Mutational analysis of a nanobody designed against human IMP3

The target is the human U3 small nucleolar ribonucleoprotein protein IMP3: MVRKLKFHEQKLLKQVDFLNWEVTDHNLHELRVLRRYRLQRREDYTRYNQLSRAVRELARRLRDLPERDQFRVRASAALLDKLYALGLVPTRGSLELCDFVTASSFCRRRLPTVLLKLRMAQHLQAAVAFVEQGHVRVGPDVVTDPAFLVTRSMEDFVTWVDSSKIKRHVLEYNEERDDFDLEA

The starting binder is a nanobody, numbered sequentially along its chain: QWQLVESGGGLVQAGGSLRLSCTASGFTISDHNFAWYRQTAGNEREWVAFIEPDGDADYAKSVKGRFTISRDNAKNTVYLQMNSLKPEDTAVYYCATESPSTSGGRQLHWGQGTPVTVSS

Predicted complex (target, then binder):
């Protein structure tokens, strides 16, 4: 049985290797996706495409089994739970939802795209910059990788880093000329 | 209101050809994925073909090489060209797409279906 090791390709999103990339006419949708979601590496799109195809193929193989097969029921629930947890499907309702998982589904789970969804940035270029500059954390961790995939549970914990530095800067700017406190 | 209307079904002899159409209204298809499904009496719907906005397509094993899914964004229509039809292809054919998050999530939109009968 194929395990979720193929989904561990998310670790490969951190590879230092620069993608050698050539534009061709039959890649127009790929280019639109790269531009729309501000993917820095074509390699990420390729991996999302491969993962999405694997998801659709697994769902189709599960549908080839009888509807009441115990293995089908358990495996379908496990697949849909995983997809739902990452936010790739809107519900756990049916295997047909898996047929619509695409590279764009993964792209919508990237941290900068989630910042737009949460209205923490006005446009995607700003969101990517905020992430790369270290202004965003997910739970306790500062995340600087714009390819970081945000699960549904993580969404509630996406916040700004160091609001006290922003607060301190505002206080210093609005700071009064009370030299008396400074000279003690 | 989002609607999908299938057409082009009918009766055809084995080995013949049909072209199904799925015309969308209420939205433009240019950024949407589409799928064709089929259903026979007493069985669940079977996935047939899938197409992405760039025209990248995938097919069920039982129809690969015989069926071709395509899209015409100018006509707001998705097609299923069915060649070398077999009696096993007899079914009601449905097109489907995901709607964008009108209620906070994506949901499947289905057409009404178009029946196809392949006689031996």
């Amino acid at each position: 049985m194929v395990r979720k090791l193929k989904f561990h390709e998310q670790k490969l999103l951190k590879q230092v290797d620069f993608l050698n990339w050539e534009v061709t006419d039959h890649n127009l949708h790929e280019l639109r996706v790269l531009r729309r979601y501000r993917l820095q590496r074509r390699e990420d799109y390729t991996r999302y495409n491969q993962l999405s195809r694997a998801v659709r193929e697994l769902a189709r193989r599960l549908r080839d089994l009888p509807e009441r097969d115990q293995f089908r029921v358990r495996a379908s629930a496990a697949l849909l739970d995983k997809l739902y947890a990452l936010g790739l499907v809107p519900t756990r309702g049916s295997l047909e939802l898996c047929d619509f998982v695409t590279a764009s589904s993964f792209c919508r789970r990237r941290l900068p795209t989630v910042l737009l969804k949460l209205r923490m940035a006005q446009h995607l270029q700003a969101a990517v910059a905020f992430v790369e500059q270290g202004h965003v954390r997910v739970g306790p961790d500062v995340v600087t990788d714009p390819a970081f995939l945000v699960t549904r549970s993580m969404e509630d914990f996406v916040t700004w880093v160091d609001s006290s530095k922003i607060k301190r800067h505002v206080l210093e700017y609005n700071e009064e000329r009370d030299d008396f406190d400074l000279e003690a | 209101q989002w609607q999908l209307v299938e057409s082009g079904g009918g009766l055809v002899q084995a080995g013949g050809s049909l072209r199904l159409s799925c015309t969308a209204s209420g939205f433009t298809i240019s950024d949407h994925n589409f799928a064709w499904y089929r259903q026979t009496a007493g069985n669940e719907r079977e996935w047939v073909a899938f197409i992405e906005p760039d025209g990248d397509a995938d097919y069920a094993k039982s129809v690969k090489g015989r069926f071709t899914i395509s899209r015409d964004n100018a006509k707001n229509t998705v097609y299923l060209q069915m060649n070398s039809l077999k009696p096993e292809d007899t079914a009601v054919y449905y097109c489907a797409t995901e709607s964008p998050s009108t209620s906070g999530g994506r949901q499947l939109h289905w057409g009404q279906g178009t029946p196809v009968t392949v006689s031996s």

All structures and outcomes described here are computed rather than measured.

The first variant combines P53G in CDR2, where proline rests against target H29, with E98D in CDR3, where glutamate lies against target F100. When introduced into this binder, the pair is predicted to improve binding. G53 makes no lasting contact and D98 stays on target F100, so the contacts do not explain the gain. Both mutations are carried forward.

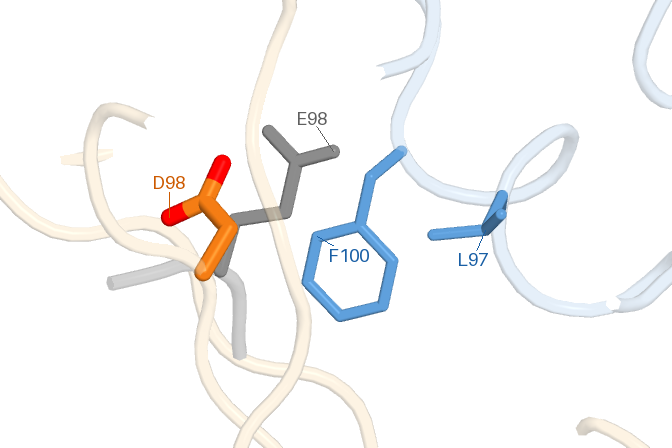
E98D near target L97 and F100, with the old side chain in gray, the new one in orange and target residues in blue. Throughout, dashed lines are the polar contacts of just the one model drawn; the discussion ignores those that don't recur across predictions.

S101W, G105F and R106E replace a serine touching target P90, a glycine whose backbone hydrogen-bonds to target G87, and an arginine near the like-charged target R108. The prediction flags a possible loss of affinity. W101 meets target K117, F105 and E106 only graze target P90 and T91, and binder W47 leaves target R60. The added bulk may outweigh any relief of repulsion.

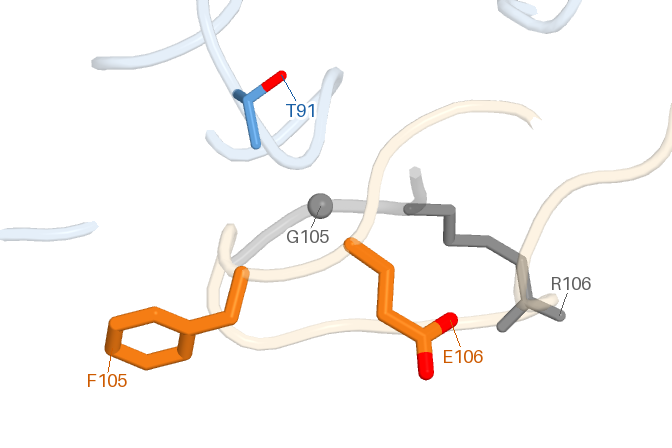
R106E and G105F near target T91, with the old binder laid onto the new pose.

G105E, R106L and L108I alter the same glycine and arginine, along with a leucine lying against target E96, L97 and F100. Relative to the best design so far, modelled binding moves downward. L106 reaches target T91 and L97 and I108 keeps the leucine's partners, but the binder shifts and E105 lacks the backbone bond to target G87. That bond may depend on the flexibility of glycine.

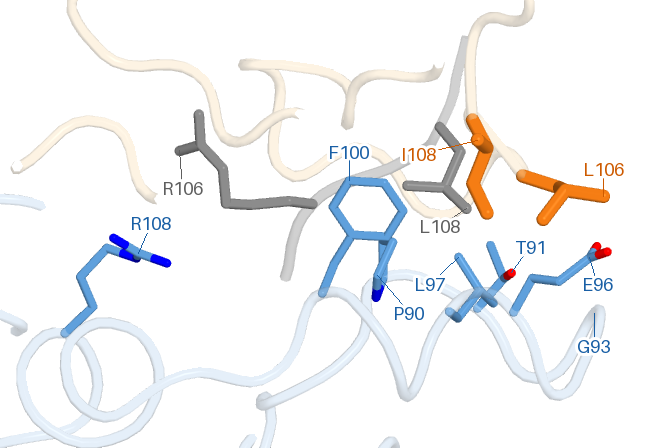
L108I and R106L near target T91, E96, L97, F100 and R108.

E52Y, D54E and S101I change residues that contact, respectively, target T102, target H29 and R32, and target P90. Incorporating them is expected to reduce affinity. Y52 adds contact with target H29, E54 retains a salt bridge to target R32, and I101 meets target R108, while binder F50 loses target T102. The tyrosine may crowd F50, although no single cause is isolated.

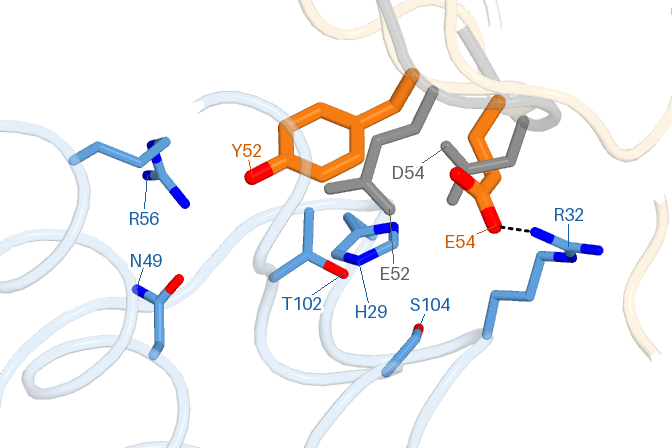
D54E and E52Y near target H29, R32, R56 and T102.

The next variant joins D58E and G104D to R106L and L108I. Beforehand, D58 only brushes target R56, G104 lies loosely near target K117 and R152, R106 faces target R108, and L108 touches target E96, L97 and F100. Introduced together, these mutations improve predicted binding, and all are kept. E58 forms salt bridges with target R56 and R60, and D104 with target K117 and R152 despite the nearby target E155. L106 settles on target P90, and I108 preserves the existing packing. Since R106L and L108I also appeared in a poorer variant, the new acids are plausible contributors, with glutamate's extra methylene probably helping it reach the arginines.

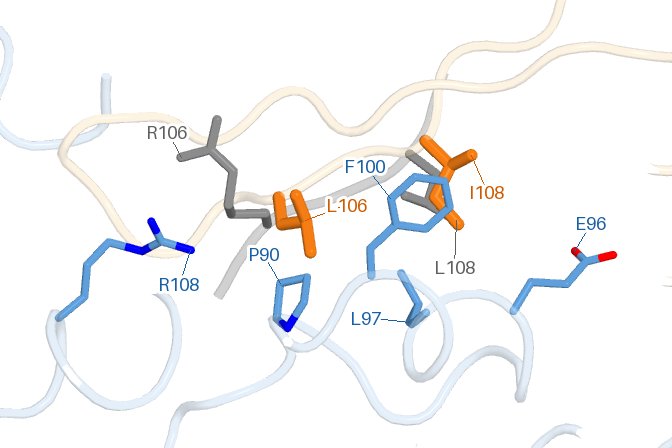
L108I and R106L near target P90, E96, L97, F100 and R108.

G53P, T102D and S103D replace a glycine with no stable partner and two residues that skim target K117. The model marks the set as possibly neutral for affinity, and it is not retained. P53 regains target H29 and D103 makes a backbone hydrogen bond to target K117, but neither aspartate forms a salt bridge, which may be why the charge adds little.

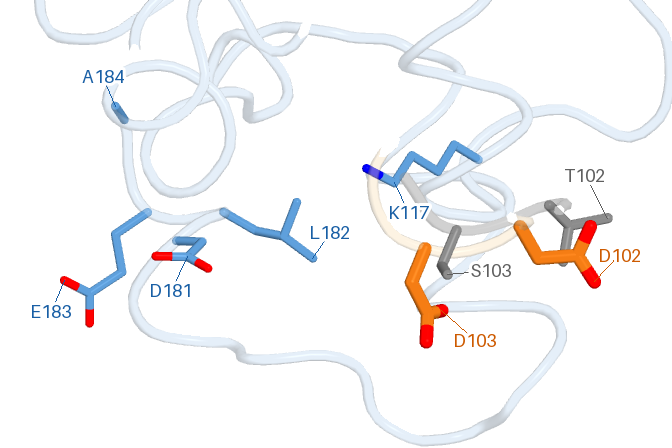
S103D and T102D near target K117 and target residues D181 to A184.

S101D and T102D change a serine that now has no persistent contact and the threonine at the edge of target K117. Computed binding moves neither up nor down against the best design so far. Neither aspartate finds a steady partner, suggesting that both face mostly solvent.

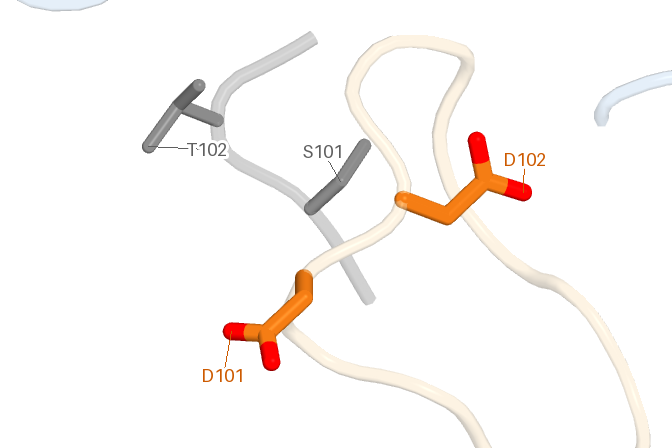
T102D and S101D, with the old binder laid onto the new pose and no target residue close enough to draw.

S101D, T102D and S103D extend this acidic run to the other residue bordering target K117. Incorporating all three is not expected to alter affinity. D101 now pairs with target R36, while binder I108 loses target E96, as it does in the preceding variant. An exposed salt bridge may barely repay the cost of displacing water.

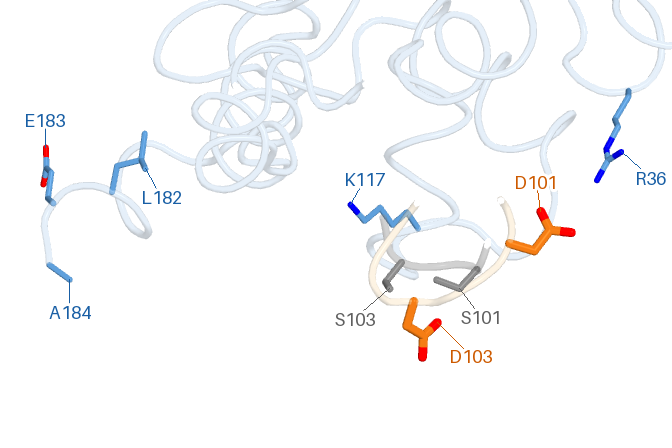
S101D and S103D near target R36, K117 and E183.

N33Y, E52F and T97M come next. N33 in CDR1 sits against target F100, T97 lightly touches that ring, and E52 engages target H29, R56 and T102. In this binder, the combination is predicted to impair binding severely. No reliable binding arrangement emerges, so new contacts cannot be assigned. Crowding around target F100 and removal of the salt bridge to target R56 are both possible causes.

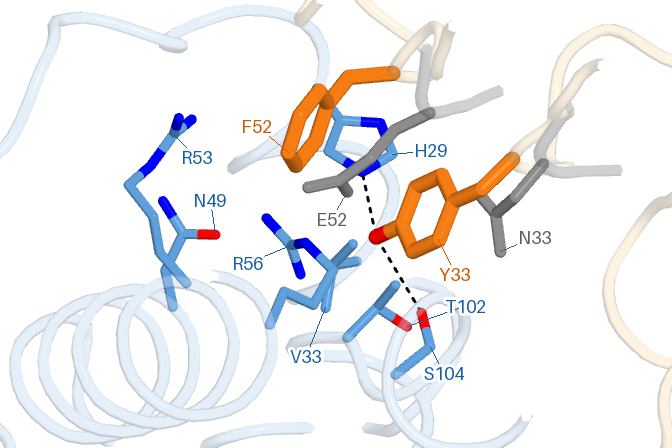
N33Y and E52F, shown with target H29, R53, R56 and T102.

F34V and S103R affect residues in marginal contact with target F100 and K117, respectively. The prediction suggests little or no change in affinity. V34 remains marginal and R103 has no lasting partner, consistent with both lying outside the core of the interface. Binder E52 loses its salt bridge to target R56 while CDR2 gains contact with target H29.

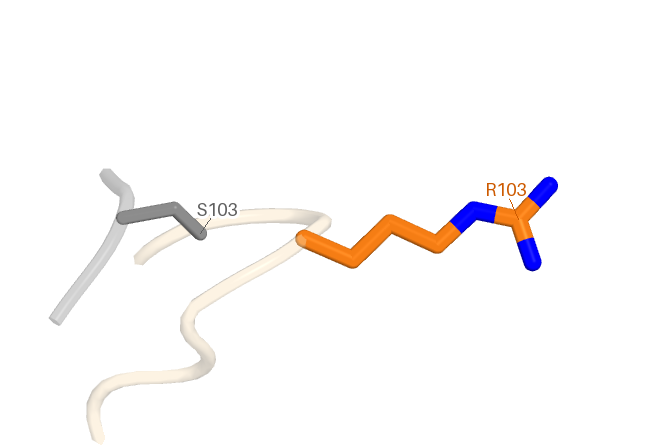
S103R, with the old binder laid onto the new pose and no target residue close enough to draw.

E58D, S101T and D104G change the glutamate paired with target R56 and R60, an unengaged serine, and the aspartate paired with target K117 and R152. Modelled binding falls far below that of the best design so far. D58 keeps target R60 but loses R56 and sits near the like-charged target E57. G104 cannot form salt bridges, and binder F50 leaves target F100. The result supports a role for E58, D104 or both, without separating them.

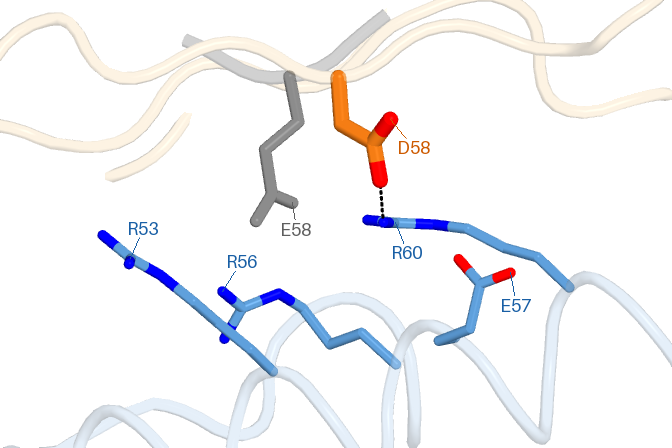
E58D near target R53, R56, E57 and R60.

E58Y, T97M and D104E alter the same two salt-bridging acids and the threonine bordering target F100. Incorporating them is expected to reduce affinity greatly, and the binder can no longer be placed with confidence. Tyrosine lacks the charge that complements the target's arginines, but T97M also occurs in the earlier variant that could not be placed, so it may share responsibility.

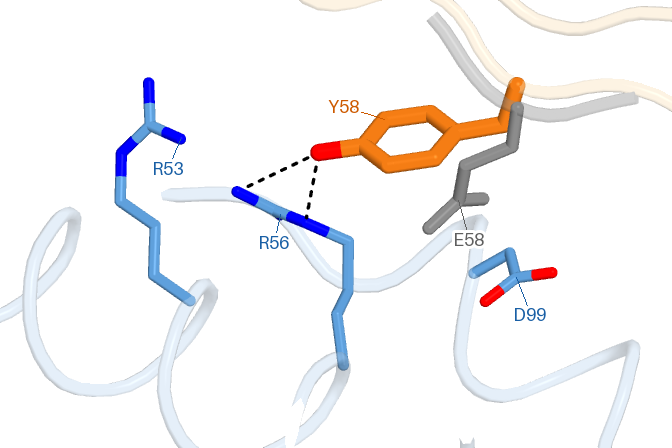
E58Y with target R53, R56 and D99, with the old binder laid onto the new pose.

D54N, P100Y and S103D replace an aspartate that touches target H29 and pairs with target R32, a proline without a stable contact, and the serine beside target K117. When introduced, they are predicted to improve binding, and all three are carried forward. Binder Y100 lies against target R108 and binder T102 against target K117, whereas N54 and D103 have no steady partners. An aromatic ring suits the flat, cationic end of arginine, and earlier variants containing S103D were neutral, so P100Y is the likeliest contributor, though it is not tested alone.

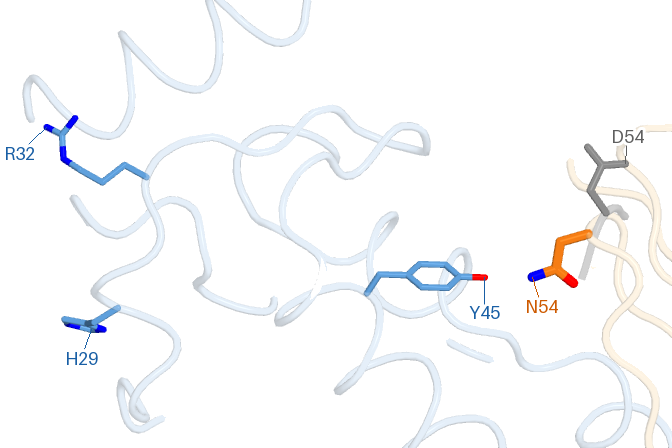
D54N near target H29, R32 and Y45.

N54G and G105Y change two residues that now make no persistent contact. The model flags them as possibly neutral for affinity. G54 skims target D25, H26 and H29, and Y105 rests on target P90, while binder T102 loses target K117. These changes may cancel, and with its earlier backbone bond already absent, binder G105 appears replaceable.

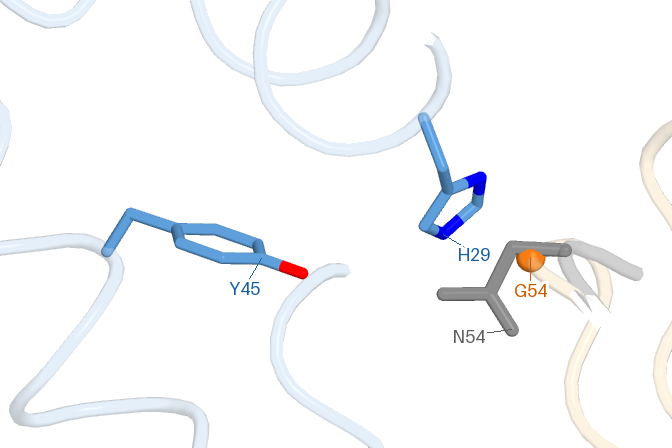
N54G near target H29 and Y45.

T97N and D104W replace the threonine at the margin of target F100 and an aspartate that, in the best design so far, only grazes target P90. Predicted binding stays about level. N97 remains peripheral, and W104 spreads across target R108, T113, L116 and K117. Binder N33 and T102 lose their contacts with target F100 and K117, respectively, which may offset the new packing.

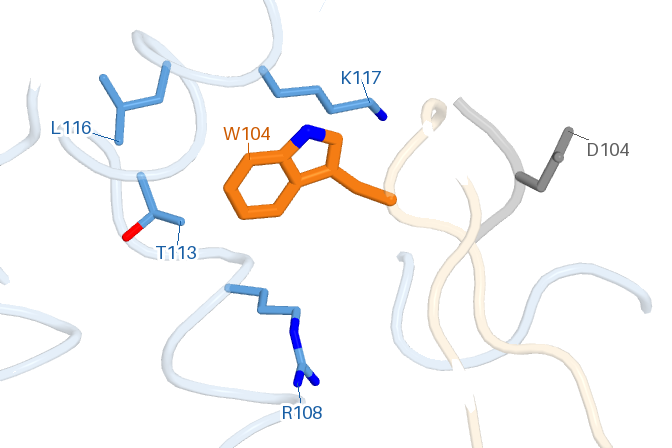
D104W near target R108, T113, L116 and K117, with the old binder laid onto the new pose.

N54G and D103G remove two side chains that lack stable partners. Incorporating them is expected to leave affinity essentially unchanged. G54 gains a backbone hydrogen bond to target H26, G103 stays unengaged, and binder A35 loses target F100. Neither removed side chain seems to contribute much.

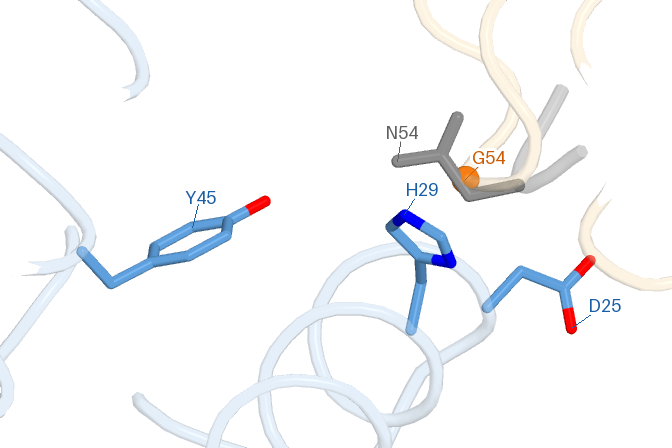
N54G near target D25, H29 and Y45.

N33M, A96Y and Q107Y change the asparagine against target F100, an alanine just within reach of that ring, and a glutamine with no lasting contact. In this binder, they are predicted to impair binding sharply, and no dependable complex is obtained. As with N33Y, larger side chains may overfill the space around target F100, though there are no reliable contacts to confirm this.

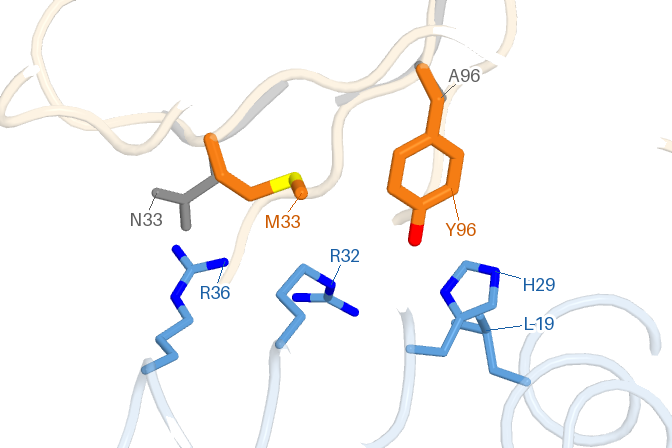
N33M and A96Y with target L19, H29, R32 and R36, with the old binder laid onto the new pose.

The best design overall carries P53G, D54N, D58E, E98D, P100Y, S103D, G104D, R106L and L108I, and is predicted to bind far better than the starting nanobody. Its sequence is: QWQLVESGGGLVQAGGSLRLSCTASGFTISDHNFAWYRQTAGNEREWVAFIEGNGDAEYAKSVKGRFTISRDNAKNTVYLQMNSLKPEDTAVYYCATDSYSTDDGLQIHWGQGTPVTVSS

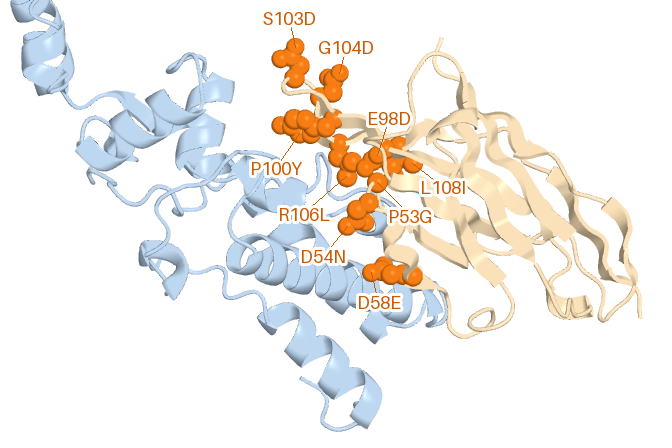
The final complex, with the target in pale blue, the binder in pale orange and side chains that differ from the start as orange spheres.

The predictions favor a binder that fits closely around target F100, here through N33, A35, F50, D98, L106 and I108, with compact residues at 33 and 35 and aliphatic ones at 106 and 108. The framework supports this core: binder Y37 hydrogen-bonds to target D99, binder R45 and W110 engage target E96, binder W47 lies on target R60, and binder E44 pairs with target R72. The helical face bearing target R53, R56 and R60 is best matched by acids with sufficient reach, notably glutamate at binder position 58, accompanied by E52. Target R108 appears to prefer an aromatic neighbor at binder position 100 to a positive one at 106.

The predictions disfavor combinations that enlarge binder positions 33 or 96, put methionine at 97 or an aromatic ring at 52, or shorten or neutralize E58, although none of these changes is examined alone. Binder positions 54 and 101 to 103 tolerate several substitutions, as do 104 and 105 in the final design, but extra charge or bulk there brings no consistent predicted gain.